Researcher: The target is a translation elongation factor EFTu-like domain-containing protein from Gammaproteobacteria: MLPEHREKILGVAEVREVFRSSKFGAAAGCMVVEGTIYRNKPIRVLRDDQVIFTGQLQSLRRYKEDVNEVRTGMECGLAVRGYDVEAGDKIEVFEIQEFARTI

The starting nanobody, numbered sequentially along its chain, is: QVQLVESGGGLVQAGGSLRLSCAASGSISSHASMGWYRQAPGKQRELVAAINSRGKTLYADSVKGRFTISRDNAKNTVYLQMNSLKPGDTAVYYCNLLQRVDDYFESYWGQGTQVTVSS

This is the structural model for those sequences.
């Protein structure tokens, strides 16, 4: 049997504001609206419910501190490696889960 | 420091309208997003609408076409016009401001204003 891959959404952040930062380039001020945002998990960027980029975070911060996670209801600053986010983008953090294929 | 003062909540019959206001005072950045979240008893707080420093608006799917967010930058005030209200819109509505300060972001919440929609 060949493995089947599924993606589990771990968290969603909504981009509220964007500015250029000397340290991080284009940085996004976000509110976490679902689950948890993890610094070290893959992410998608969605615009109007369409996936427009897949990749990884460059940074994840609470106030002035780099952090590994931010939970729902909290604000965060983030940057996406290789993509300049815009207000209205959603950042979806996911993980890949493998399942044995059955008949 | 930023202070947020909400007004305009209340009791209204289904199909009616309300207009919420949120005035921000204090150290307001030129890179500030303002908006509303709502929370019904036993539910998670959810985004209703937001408008960023450049005028980009965001809406929850459940309110699109019924609610309109706008802002007056001279007054640091954001407005939510709520039309065609439904009992499911009953919640405490919280003003939120998320802004850039130096090289980080911070947010502030208002005290909340009750909106009750009777059938």
């Amino acid at each position: 049997m060949l493995p089947e891959h599924r993606e589990k959404i771990l968290g969603v952040a909504e981009v509220r504001e964007v500015f250029r930062s000397s340290k991080f380039g284009a940085a996004a001020g976000c509110m976490v609206v679902e689950g948890t945002i993890y610094r070290n998990k893959p992410i998608r960027v969605l615009r109007d419910d369409q996936v427009i980029f897949t990749g990884q975070l460059q940074s994840l911060r609470r106030y002035k501190e780099d952090v590994n996670e931010v939970r729902t209801g909290m604000e965060c600053g983030l940057a996406v490696r290789g993509y300049d986010v815009e207000a209205g983008d959603k950042i979806e953090v996911f993980e890949i889960q493998e399942f044995a294929r059955t008949i | 420091q930023v202070q947020l003062v909400e007004s305009g909540g209340g009791l209204v019959q289904a199909g009616g309208s309300l207009r919420l206001s949120c005035a921000a005072s204090g150290s307001i950045s030129s890179h500030a997003s303002m908006g509303w979240y709502r929370q019904a008893p036993g539910k998670q707080r959810e985004l209703v609408a937001a408008i960023n420093s450049r005028g980009k608006t965001l809406y929850a799917d459940s309110v699109k076409g019924r609610f309109t967010i706008s802002r007056d930058n001279a007054k640091n005030t954001v407005y939510l016009q709520m039309n065609s209200l439904k009992p499911g819109d009953t919640a405490v509505y919280y003003c939120n401001l998320l802004q850039r300060v130096d090289d980080y972001f911070e947010s502030y919440w208002g005290q909340g204003t009750q909106v009750t929609v009777s059938s």

Modeller: All structures and binding effects here are predictions, and none of these binders has been made or assayed.

Researcher: What does F105T in the binder's CDR3 do?

Modeller: F105T reduces predicted binding. The phenylalanine lies against target E17, A27, A28, G29 and G77, mostly small residues that probably leave room for a broad ring. The threonine candidate cannot be placed reliably, so its contacts are unknown.

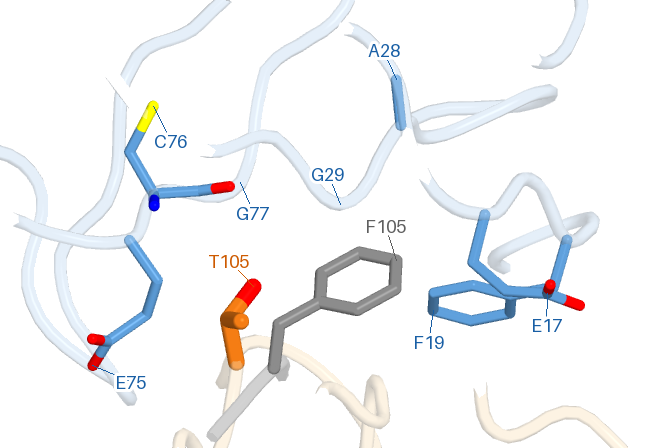
F105T is overlaid on the parent pose near target E17, A28, G29 and G77, with the old side chain gray, the new one orange and target residues blue. Throughout, dashed lines are the polar contacts of just the one model drawn; the discussion ignores those that don't recur across predictions.

Researcher: And R100D, in the same loop?

Modeller: R100D scores below the parent sequence. The arginine rests on target F19, while the aspartate candidate has no dependable pose. A short, negatively charged side chain is plausibly a poorer partner for an aromatic ring.

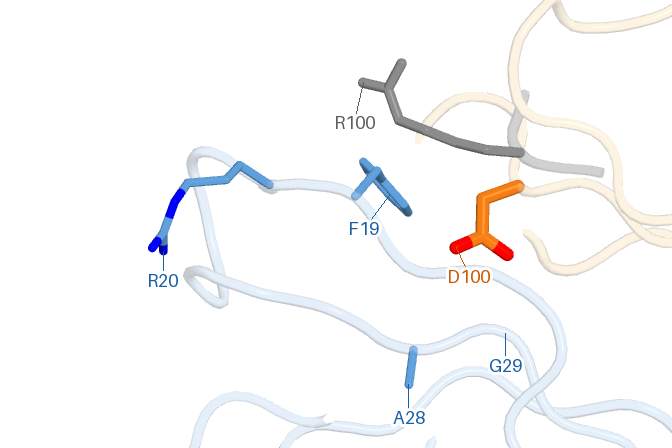
R100D is overlaid on the parent pose beside target F19 and R20.

Researcher: What about G35L in CDR1?

Modeller: G35L is strongly disfavored by the calculation. The glycine only grazes target R16, and with leucine the binding mode is uncertain. Binder S33, Y37, A50 and N96 already surround that arginine, so an added side chain may crowd it.

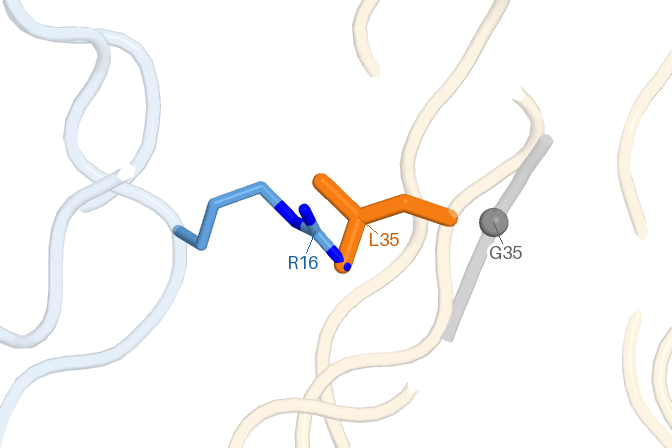
G35L is superimposed on the parent pose next to target R16.

Researcher: How does Y104G in CDR3 fare?

Modeller: Y104G improves predicted binding and joins the parent sequence. The tyrosine leans on target Y63 and K64, whereas glycine just brushes Y63. Binder S107 gains contact with target M31, and binder E106 loses contact with target Y63. Removing bulk may let the loop settle more comfortably.

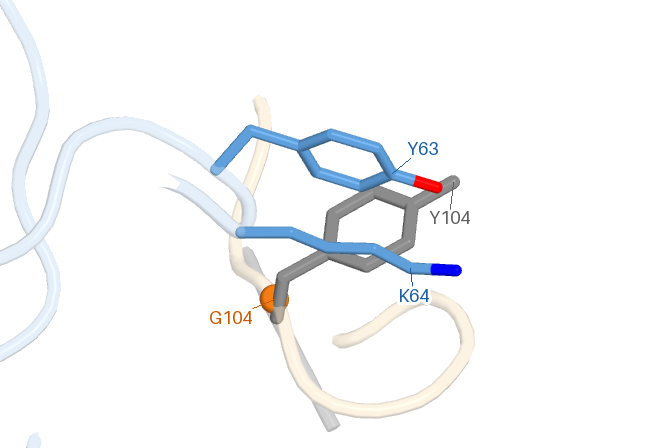
Y104G is shown with target Y63 and K64.

Researcher: What happens with G35Q?

Modeller: Predicted affinity decreases sharply with G35Q. No reliable pose shows what replaces glycine's faint contact with target R16. Since polar glutamine and hydrophobic leucine both fare badly, size is the likelier problem.

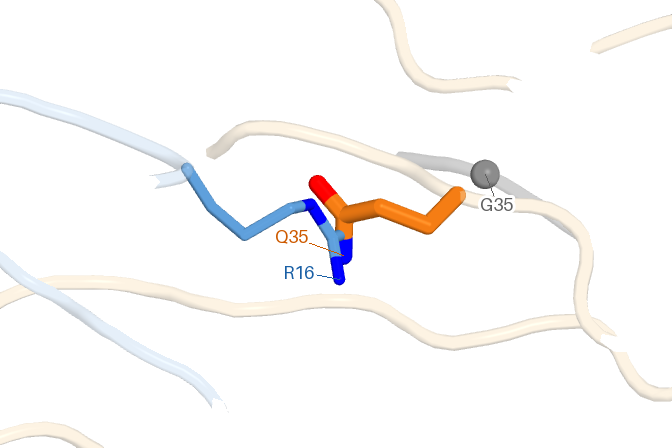
G35Q is overlaid on the parent pose beside target R16.

Researcher: And F105L?

Modeller: F105L scores far below the parent sequence. The ring covers target A27, A28, G29 and G77, and the leucine candidate has no clear placement. Hydrophobicity alone seems insufficient: like threonine, leucine lacks a flat face to lay on this patch.

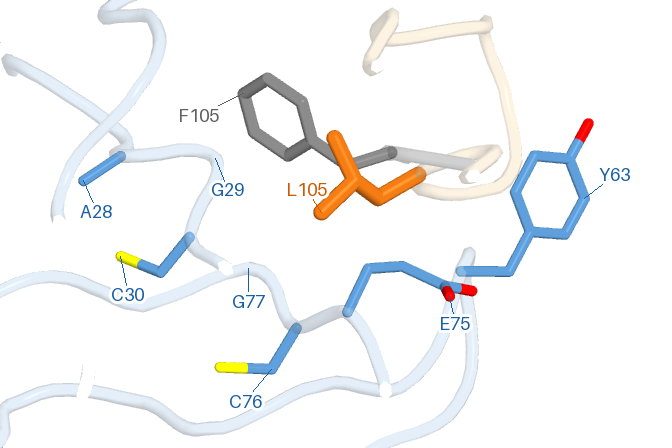
F105L is superimposed on the parent pose near target A28, G29 and G77.

Researcher: What does L98Y in CDR3 give?

Modeller: L98Y greatly reduces predicted binding. The leucine nestles among target R16, G29, C30 and M31. Tyrosine may be too large for that space, though the modelled complex is too uncertain to show it.

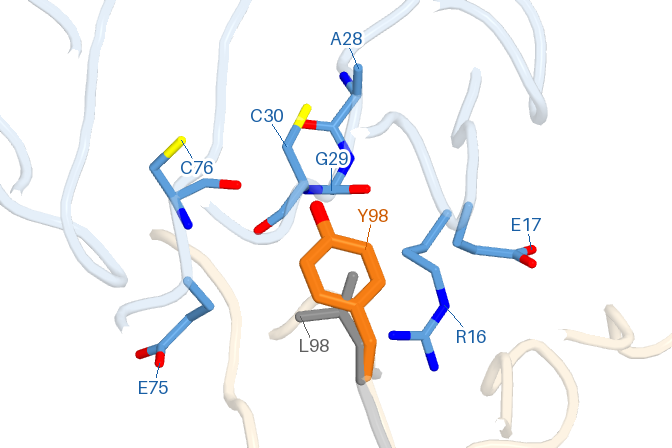
L98Y is overlaid on the parent pose among target R16, G29 and C30.

Researcher: How about D102Y, further along that loop?

Modeller: The calculation strongly disfavors D102Y. The aspartate sits against target K64 and forms a salt bridge with it. Tyrosine's contacts are unresolved, but it cannot supply the negative charge, which may account for the loss.

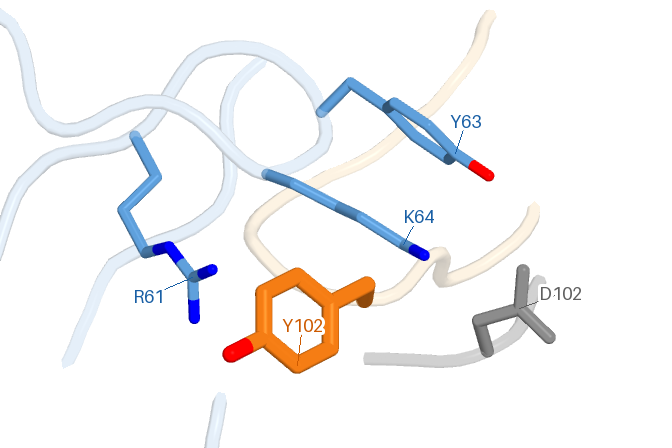
D102Y is laid onto the parent pose near target R61, Y63 and K64.

Researcher: What about M34L in CDR1?

Modeller: M34L scores above the parent sequence and is carried forward. Both side chains make only marginal contact with target R16. Elsewhere, binder D103 gains a salt bridge to target K64, and binder S107 loses its contact with target M31. The local contacts do not explain the gain, which may be indirect.

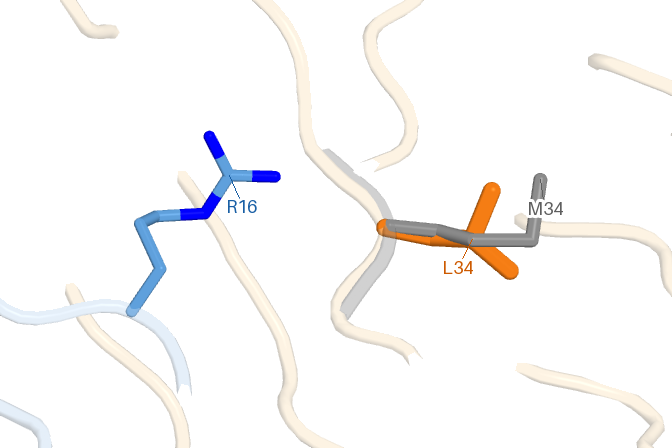
M34L is shown with target R16.

Researcher: What does F105L do in this background?

Modeller: F105L again causes a large decrease in predicted affinity. Phenylalanine spans target E17, A27, A28, G29 and G77, while leucine yields no trustworthy pose. The preference for the ring holds with either residue at binder position 34.

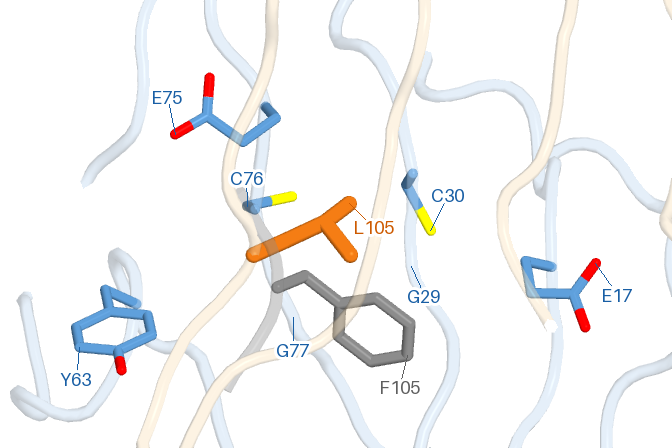
F105L is overlaid on the parent pose near target E17, G29 and G77.

Researcher: And L58V in CDR2?

Modeller: Predicted binding is much reduced by L58V. The leucine reaches target G88, and the valine candidate's placement is doubtful. Valine is shorter and branches nearer the backbone, so it may not span the gap.

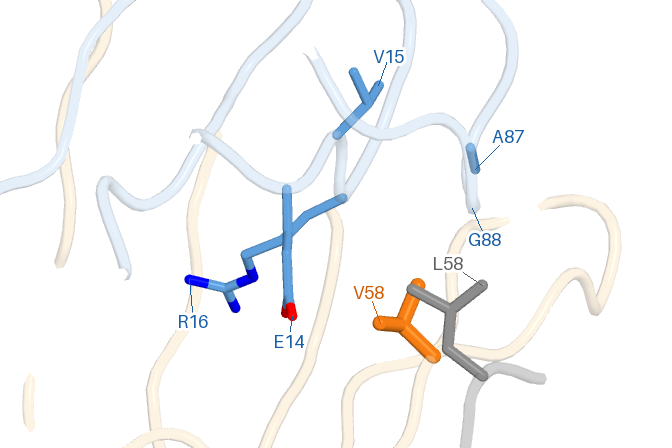
L58V is shown near target E14, A87 and G88.

Researcher: How does S33G in CDR1 compare?

Modeller: S33G scores far below the parent sequence. The serine lies against target R16 and hydrogen-bonds to it through both side chain and backbone. Glycine gives no dependable pose; losing the hydroxyl and loosening the backbone could both contribute.

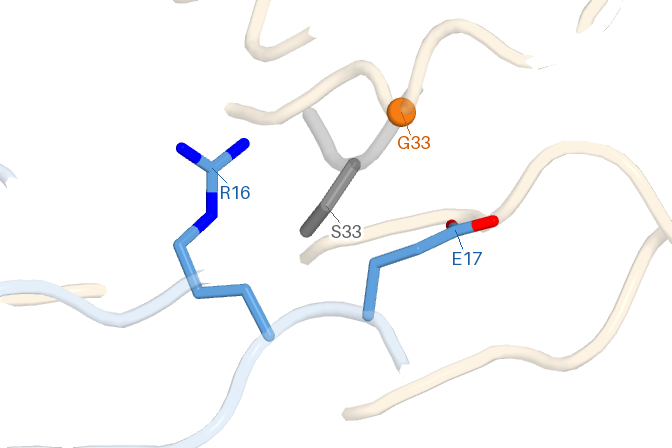
S33G appears beside target R16 and E17.

Researcher: What about K56G in CDR2?

Modeller: K56G is disfavored by the calculation. The lysine rests on target A87, while glycine keeps no consistent contact with the target. Binder L98 gains contact with target E75, and binder S107 with target M31, but apparently these do not compensate.

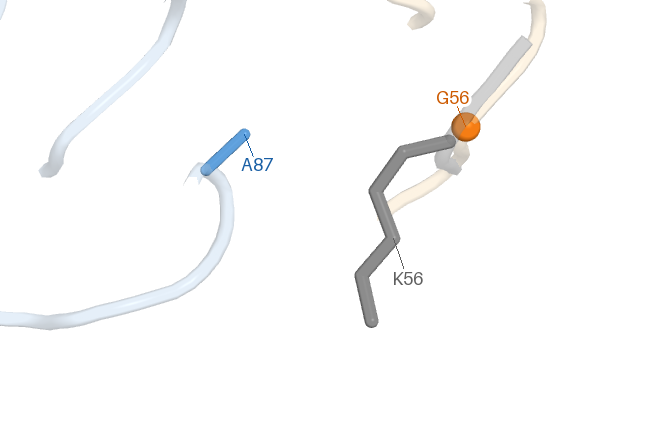
K56G is shown with target A87.

Researcher: And G104L?

Modeller: With G104L, predicted affinity decreases steeply. Glycine only skims target Y63 and K64, and the leucine candidate cannot be positioned with confidence. Glycine outscores both tyrosine and leucine here, suggesting that the loop benefits from its small size or backbone freedom.

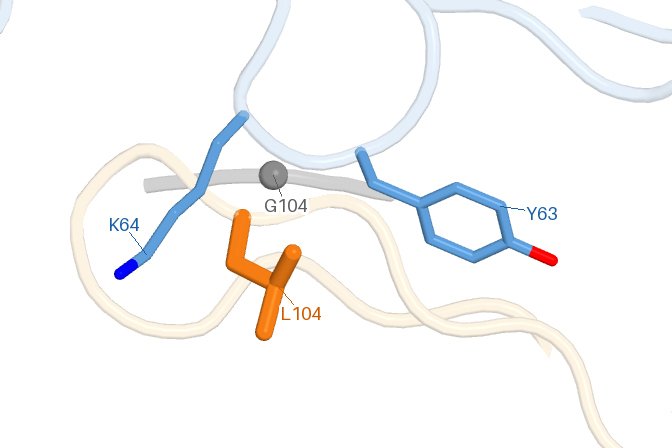
G104L appears next to target Y63 and K64.

Researcher: What does L98V do?

Modeller: L98V is heavily disfavored by the calculation. Leucine touches target R16, G29, C30 and M31, while valine's contacts cannot be assigned. Together with the tyrosine result, this suggests a close fit that valine underfills and tyrosine overfills.

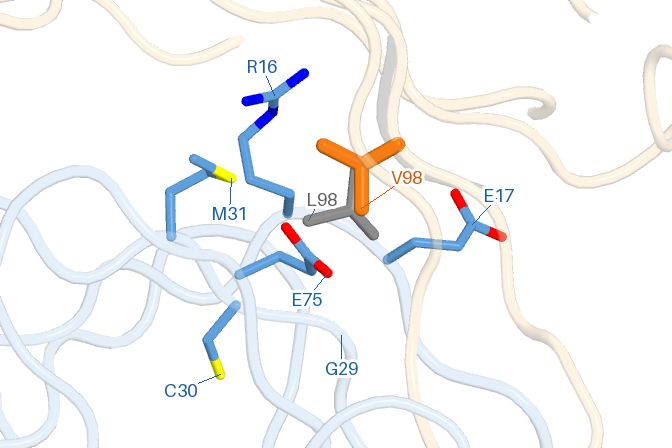
L98V is superimposed on the parent pose among target R16, G29, C30 and M31.

Researcher: How about R100Y?

Modeller: R100Y greatly improves predicted binding and enters the parent sequence. Tyrosine lies on target F19, as arginine does. Binder V101 and D102 gain backbone hydrogen bonds to target Y63 and K64, respectively. Binder D102 and D103 lose their salt bridges to that lysine, and D103 no longer packs against it. An aromatic ring may suit target F19 better than either arginine or aspartate, and may help align the loop's backbone.

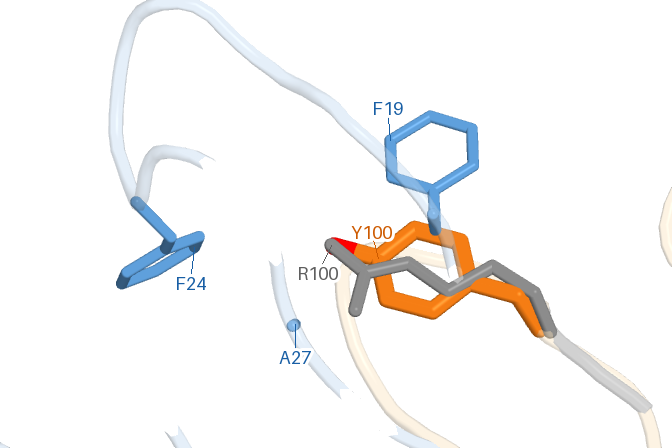
R100Y is shown with target F19, F24 and A27.

Researcher: And D103S in CDR3?

Modeller: Predicted binding is essentially unchanged by D103S, so the parent sequence keeps aspartate. That residue forms a salt bridge with target K23, touches F24 and makes a backbone hydrogen bond to R61. Serine merely grazes target R61, Y63 and K64. The contacts do not explain why this matters so little.

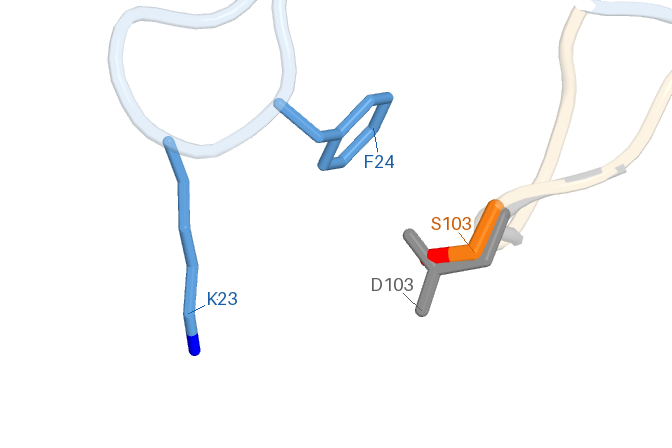
D103S appears beside target K23 and F24.

Researcher: Which candidate is best overall?

Modeller: The one carrying M34L+R100Y+Y104G scores far above the starting nanobody, and its interface is predicted with confidence. Its sequence is: QVQLVESGGGLVQAGGSLRLSCAASGSISSHASLGWYRQAPGKQRELVAAINSRGKTLYADSVKGRFTISRDNAKNTVYLQMNSLKPGDTAVYYCNLLQYVDDGFESYWGQGTQVTVSS

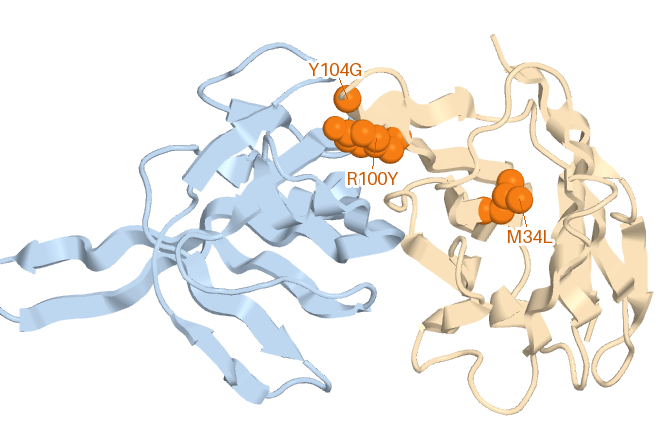
The whole complex shows the target in pale blue and the binder in pale orange, with M34L+R100Y+Y104G as orange spheres.

Researcher: What does this target want from a binder?

Modeller: The predictions favor a close fit around target R16, with hydrogen bonds from binder S33, Y37 and N96, leucine at 98 and glycine at 35. They favor aromatic rings in CDR3, with binder F105 over target A27, A28 and G29, and binder Y100 against target F19. Binder K56 and L58 appear to need their length to reach target A87 and G88. Binder G104 and L34 are preferred despite little direct contact.

Binder S53 and S107 also hydrogen-bond to target E17 and E75, respectively, although no mutation probes them, or binder Y37 and N96. Binder position 103 tolerates serine.

In the binder, the calculation argues against bulk at 35 or 104, resizing L98, shortening S33, K56 or L58, removing the ring at 105, and placing aspartate at 100 or tyrosine at 102.